# Editing a nanobody against a possible tRNA binding domain-containing protein

Target, a possible tRNA binding domain-containing protein from Hepatospora eriocheir: MSFDDICKQNLYKFINQCGLCYRTLPISLIITFIYTCNQKLDCNEVLTSKEIEDMNLVIKGDTDLNNFLYLIPKVTRICFYNIYDGHLNVIEQAFLAGVGLQMKSINEVAKEINYSSMGTIRLFQEIFKKTLKK

Starting nanobody (numbered sequentially, not by an antibody scheme): QVQLQESGGGLVQAGGSLRLSCAASGRTISTYDVAWFRQTPGKEREFVAAILASGGSTLYADSVKGRLTISRGNAKNTVSLQMNVLKPDDTAVYYCAAMRLSNGRLDQYWGQGTQVTVSS

Predicted complex (target, then binder):
Amino acid sequence: MSFDDICKQNLYKFINQCGLCYRTLPISLIITFIYTCNQKLDCNEVLTSKEIEDMNLVIKGDTDLNNFLYLIPKVTRICFYNIYDGHLNVIEQAFLAGVGLQMKSINEVAKEINYSSMGTIRLFQEIFKKTLKK
Amino acid sequence: QVQLQESGGGLVQAGGSLRLSCAASGRTISTYDVAWFRQTPGKEREFVAAILASGGSTLYADSVKGRLTISRGNAKNTVSLQMNVLKPDDTAVYYCAAMRLSNGRLDQYWGQGTQVTVSS
Repeated sequence: MSFDDICKQNLYKFINQCGLCYRTLPISLIITFIYTCNQKLDCNEVLTSKEIEDMNLVIKGDTDLNNFLYLIPKVTRICFYNIYDGHLNVIEQAFLAGVGLQMKSINEVAKEINYSSMGTIRLFQEIFKKTLKK
Repeated sequence: QVQLQESGGGLVQAGGSLRLSCAASGRTISTYDVAWFRQTPGKEREFVAAILASGGSTLYADSVKGRLTISRGNAKNTVSLQMNVLKPDDTAVYYCAAMRLSNGRLDQYWGQGTQVTVSS
């Protein structure tokens, strides 16, 4: 069972309790559930050389983040495995939860949490920097 | 800061009803999503029901749909959980939580819990 399958199973357990499409849940509830779930993920994700290269392209700037959205689900799983370490601020957690777990667009998340979508490239650059320091 | 206090728990026979209340003090919770969770000894807390801040939309766990109803009080500083057709499996400590993500902060408050015991 892959790490991605484990992360999906934990969120799937929560969705089964709700009986609703998890994409429609508020981000605050998703984050609260993650903090109240006593299950830790059993495996560490390992970033491939290609993934590291692409993350560094985003960090350098002048890239269209939309070309690198494929990175976000795996980055989300890495970050939430260590969520208690306190390296991410709550805005970073909200974008990872909405985009990486709920498959919302960046604009959908920005609207939901009343955050400017104009600053999201900088936000994800910081997330990727924090992820690579691990 | 917000303080939450649950009330309304107790002992009831299967098929009976209880009404739980979650009262907030300090700040109004009308802008918060409010959820009920429940926990039996040795198990993780599980989601029961939520009422959203905006629009008052409600969400329910499948195990309680059709039997439980979450609502806000008229003053918007209480949230109630009407529990009907109770089953022994509903026995748990019930916790309310108020949640809001704003200004770079997750505000999250928990009550101390109220015991619901459903005898067969």

All structures and binding outcomes here were predicted by computer, not measured.

1. With L52→F + M99→K, predicted affinity fell sharply. In the starting nanobody, L52 of CDR2 lay against target P26, and M99 of CDR3 against target S28, L29 and T32. The variant could not be placed with confidence. A charge beside the target's leucine or a bulky ring against its proline could each have been responsible.

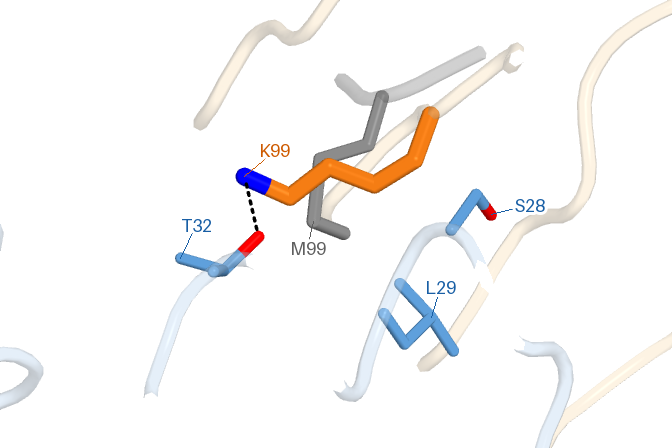
M99→K beside target S28, L29 and T32, with the old side chain gray, the new one orange and target residues blue. Dashes in these pictures mark polar contacts in a single prediction; the description keeps to bonds found in a majority of the models.

2. D33→I + L52→V, also made on the starting design, was expected to hurt. Both original residues touched target P26, and D33 in CDR1 also hydrogen-bonded to target S28. Isoleucine cannot make that bond and valine has less reach than leucine, but no reliable pose emerged to show whether either mattered.

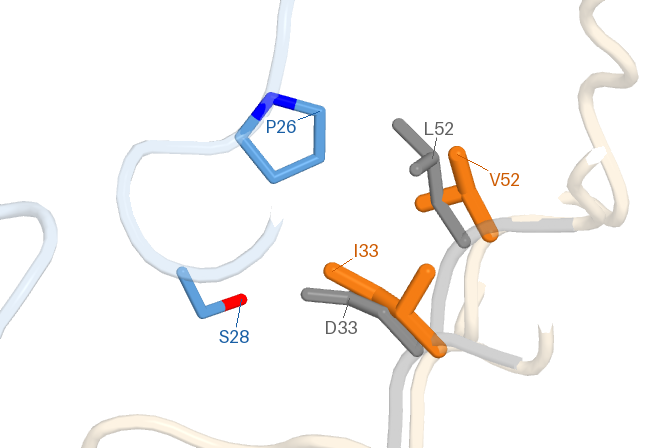
D33→I + L52→V with target P26 and S28.

3. Computed binding went far down with D33→L + L59→F. The nanobody again gave up the side chain that bonded to target S28, while a ring replaced the CDR2 leucine resting on target L20 and L25. The modelled complex became uncertain, and the effects of the two edits could not be separated.

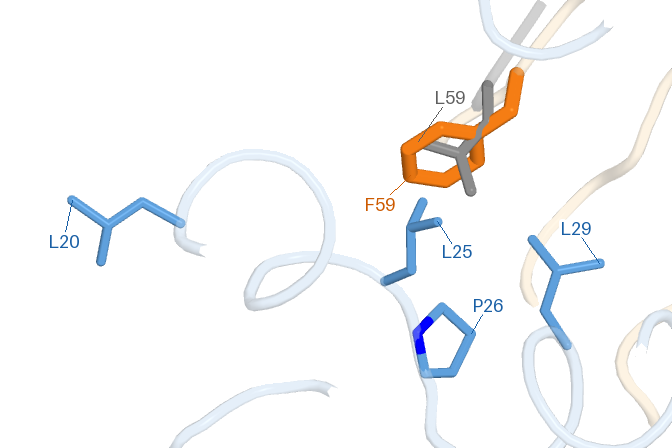
L59→F near target L20, L25, P26 and L29.

4. D33→H + L59→I raised predicted affinity and became the working design. H33 stayed against target P26 without the bond to S28, and I59 kept target L25 but left L20. Framework F37 gained a contact with target F33. The aspartate's hydrogen bond was evidently dispensable, and the pair may have let the framework settle better, though neither edit could be credited alone.

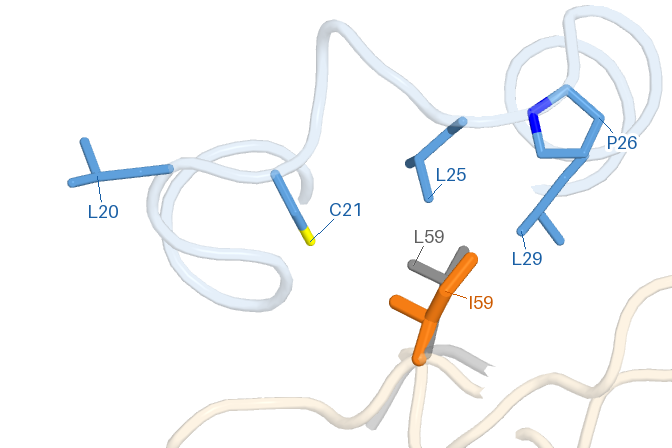
L59→I among target L20, C21, L25, P26 and L29.

5. H33→F sent computed binding steeply down. The histidine had rested on target P26, whereas phenylalanine left the nanobody without a convincing placement. The site seemed to suit the smaller, more polar ring.

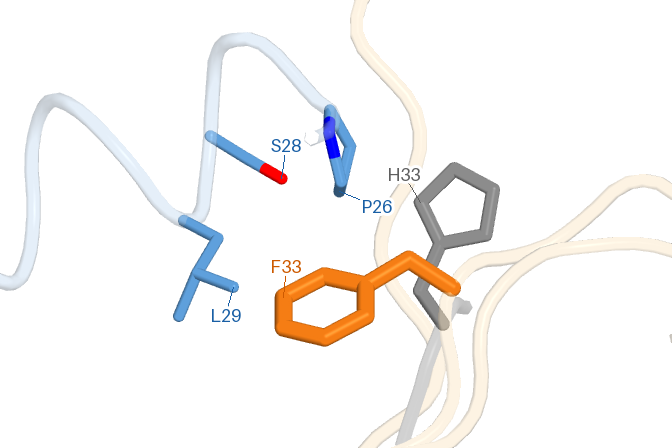
H33→F beside target P26, S28 and L29.

6. A35→Q was expected to hurt badly. This CDR1 alanine only grazed target L29, and with glutamine there was no dependable pose. Such light contact need not mean spare room, and a long polar side chain probably fitted poorly next to the target's leucine.

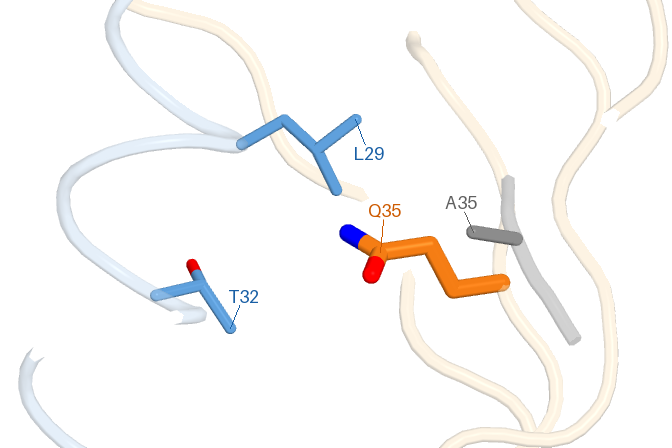
A35→Q with target L29 and T32.

7. Predicted affinity dropped a long way with L101→V. The CDR3 leucine had touched target S28, V90 and I113, bridging parts of the target that are distant in sequence. Valine kept S28 and I113 but lost V90, suggesting that this position needed reach as well as hydrophobicity.

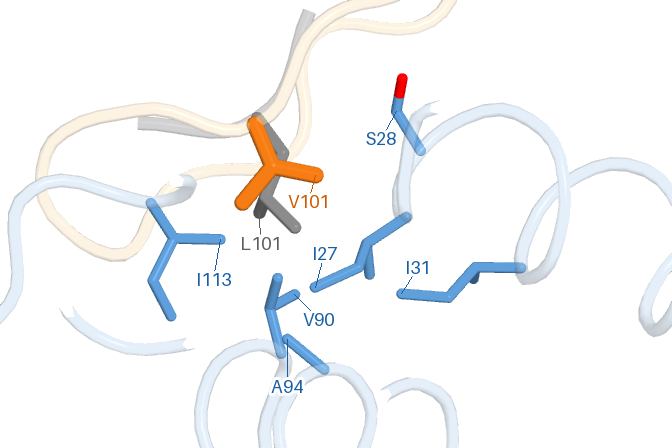
L101→V among target I27, S28, I31, V90, A94 and I113.

8. L101→S + R105→W brought a large fall in predicted affinity. Serine removed the hydrophobic side chain that met target S28, V90 and I113, while tryptophan replaced a CDR3 arginine that only brushed V90. No trustworthy complex resulted. Given step 7, losing the leucine was a plausible cause, although the tryptophan may have contributed.

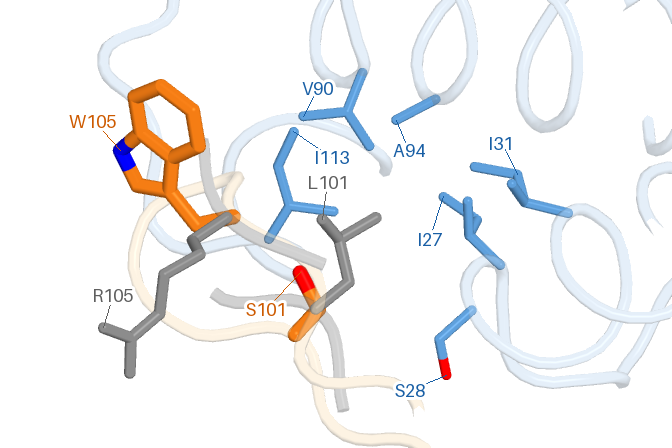
L101→S + R105→W laid onto the earlier design's pose, near target S28, V90 and I113.

9. With R105→W + L106→V, computed binding went down heavily. Nanobody L106 had lain against target S28 and V90, with R105 just reaching V90. The variant's position was uncertain, leaving it open whether the shorter valine or the bulky indole cost more.

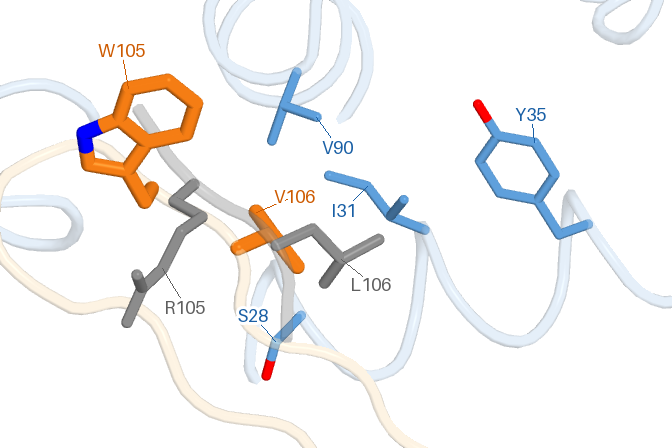
R105→W + L106→V near target S28, I31, Y35 and V90.

10. L101→F was expected to help, and it joined the working design. The ring kept the leucine's contacts with target S28, V90 and I113 and added I27 and A94. Nanobody G104 also gained a backbone-to-backbone hydrogen bond with target I113. Phenylalanine appeared to fill this largely hydrophobic patch more completely, perhaps steadying the neighbouring stretch of CDR3.

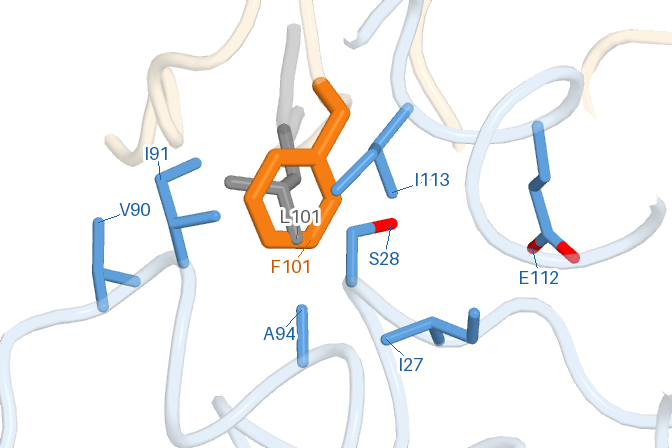
L101→F among target I27, S28, V90, A94 and I113.

11. Computed binding went up with S57→Q + Q108→R, and both edits were carried forward. In CDR2, S57 had made no lasting contact, and Q57 only skimmed target C21. In CDR3, R108 preserved the glutamine's hydrogen bond to target T32 and also packed against that residue, as arginine's long aliphatic stem allows. That packing offered a plausible explanation, but neither edit was tried alone.

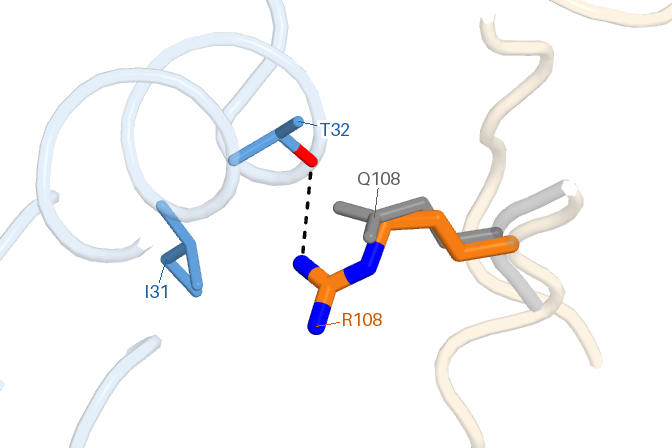
Q108→R beside target I31 and T32.

12. A50→L lowered predicted affinity. The CDR2 alanine had touched target L29, and leucine reached P26 as well. However, framework F37 gained target L29 while losing T36 and C37, and framework R45 also lost target T36. The extra bulk may have eased the framework away from that end of the target helix.

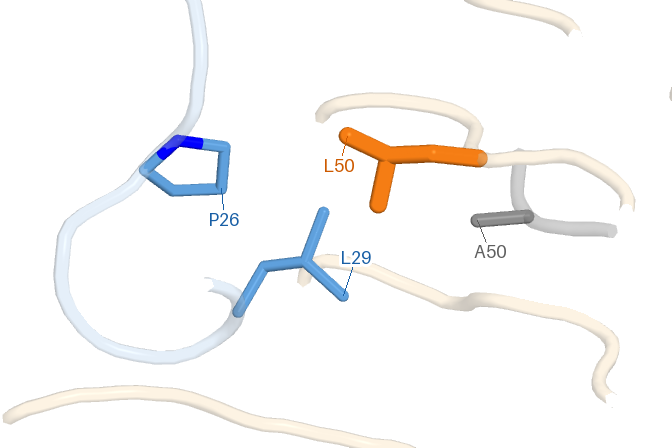
A50→L with target P26 and L29.

13. F101→N + L106→V was expected to hurt severely. F101 had spanned target I27, S28, I31, V90, A94 and I113, with nanobody L106 alongside on S28 and V90. The variant could not be placed reliably. A small amide and a shorter aliphatic side chain probably covered too little of this nonpolar surface.

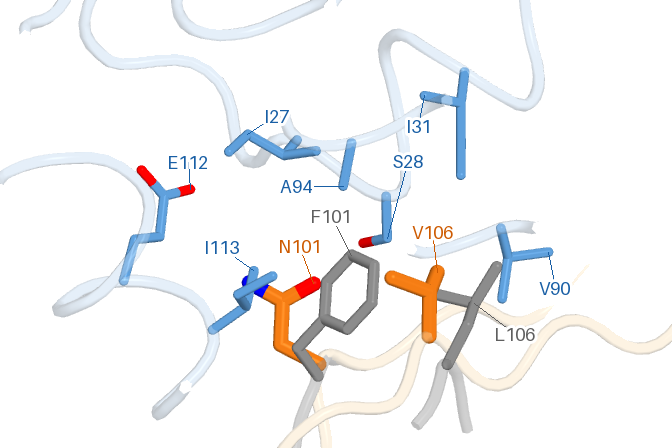
F101→N + L106→V among target I27, S28, I31, V90, A94 and I113.

14. Predicted affinity fell steeply with G104→T + L106→Q. T104 touched target I91 and Y115 but lacked the glycine's backbone bond to I113. Q106 left target V90, lay against S28 and I31, and hydrogen-bonded to T32 and the S28 backbone. Elsewhere, nanobody F37 lost target C37, and nanobody A50 lost target L29. The new contacts apparently did not repay the lost backbone pairing and hydrophobic packing.

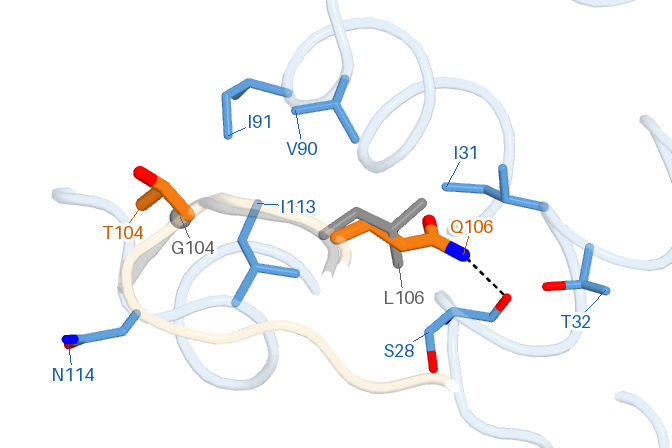
G104→T + L106→Q near target S28, I31, T32, V90, I91 and I113.

15. R108→N took computed binding down. Like arginine, asparagine both touched and hydrogen-bonded to target T32, but the pose shifted and framework F37 lost target T32, T36 and C37. The shorter side chain may have held its partner only at the cost of moving the nanobody.

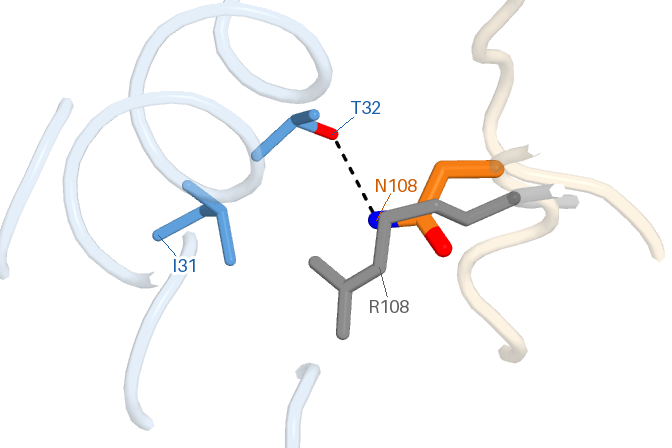
R108→N beside target I31 and T32.

16. R100→Q + F101→V was expected to hurt. Either residue at position 100 only grazed target S28. V101 retained target S28 and I113 but gave up I27, I31, V90 and A94, a likely source of the loss. The backbone bond to target I113 passed from nanobody G104 to N103, while L106 lost target S28 and framework F47 gained target C18. The contacts did not explain why the fall was milder than with valine in step 7.

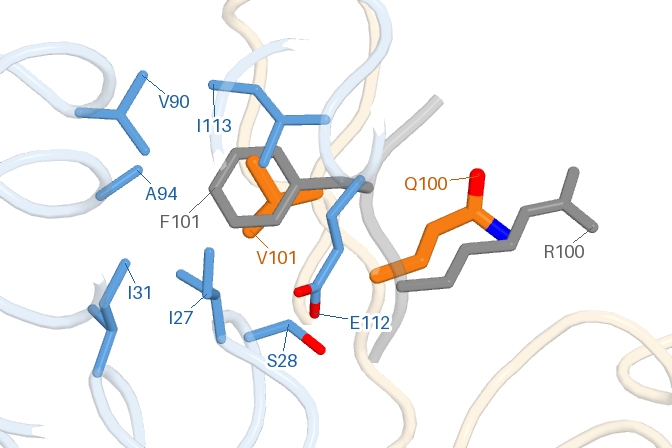
R100→Q + F101→V among target I27, S28, I31, V90, A94 and I113.

17. With H33→Y, computed binding went far down. Tyrosine still met target P26, but framework F47 exchanged target F33 for C18 and L29. Nanobody A50 lost target L29, and nanobody D62 gained a backbone bond with target Q17. Together with step 5, this suggested that a six-membered ring at position 33 disturbed how the nanobody sat.

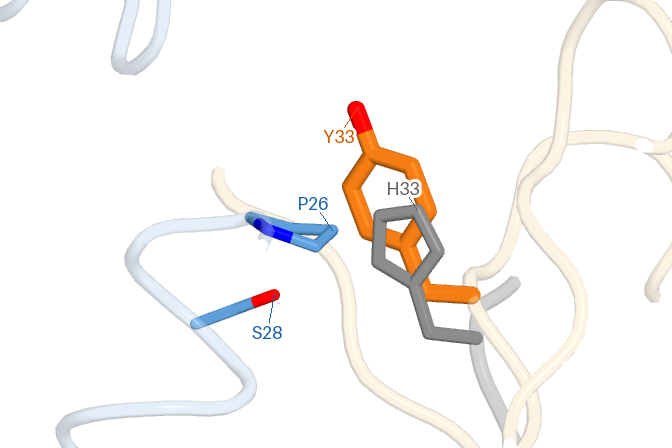
H33→Y with target P26 and S28.

18. Predicted affinity fell with F101→L. The restored leucine held target S28 and I113 but not I27, I31, V90 or A94, and nanobody A50 lost target L29. Nanobody F47 gained target C18 and N103 made a backbone bond with target I113, evidently without compensating. This agreed with the preference for the ring seen in step 10.

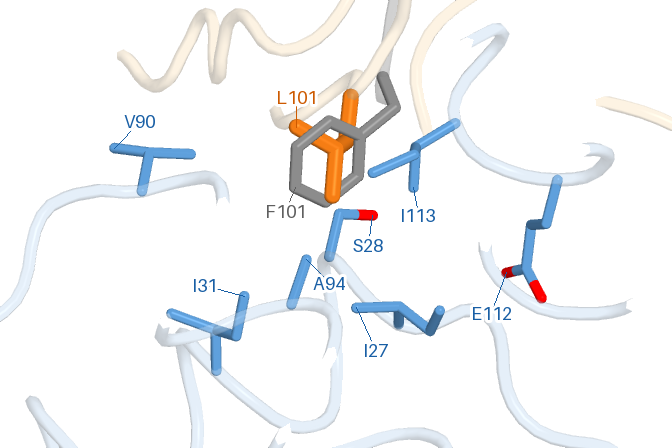
F101→L among target I27, S28, I31, V90, A94 and I113.

The best design was the working design from step 11, carrying D33→H + S57→Q + L59→I + L101→F + Q108→R. Its predicted affinity was far above that of the start, and its interface was modelled with confidence.

Final nanobody: QVQLQESGGGLVQAGGSLRLSCAASGRTISTYHVAWFRQTPGKEREFVAAILASGGQTIYADSVKGRLTISRGNAKNTVSLQMNVLKPDDTAVYYCAAMRFSNGRLDRYWGQGTQVTVSS

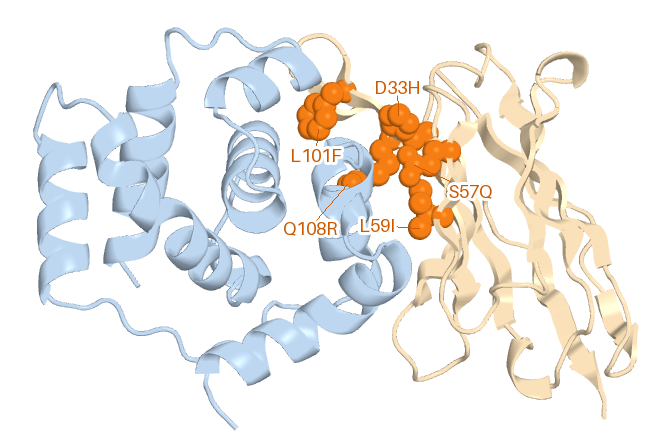
The whole final complex, with the target pale blue, the nanobody pale orange and side chains that differ from the start as orange spheres.

The predictions favored, most clearly, a large hydrophobic side chain at nanobody position 101, where phenylalanine covered target I27, S28, I31, V90, A94 and I113. Around it, the best design kept G104 for backbone pairing with target I113, N103 hydrogen-bonded to target N114, and the nonpolar M99 and L106 beside target S28. At position 108, a long hydrogen-bonding arginine suited target T32 better than a short asparagine.

Against the target's L25 and P26, the favored combination was histidine at nanobody position 33 with aliphatic residues at 52 and 59. Alanines at 35 and 50 appeared to leave room for target L29. The framework also carried much of the interface: F37, R45, F47 and W110 lay along the target helix from T32 to C37, and E44 formed a salt bridge with target K13.

The predictions disfavored smaller residues at nanobody position 101, phenylalanine or tyrosine at 33, and added bulk at 35 or 50. Lysine at 99, threonine at 104, tryptophan at 105 and replacements of L52 or L106 also fared poorly, though only in paired edits. New local contacts generally did not raise computed binding when they came with a loss of framework packing on the target helix.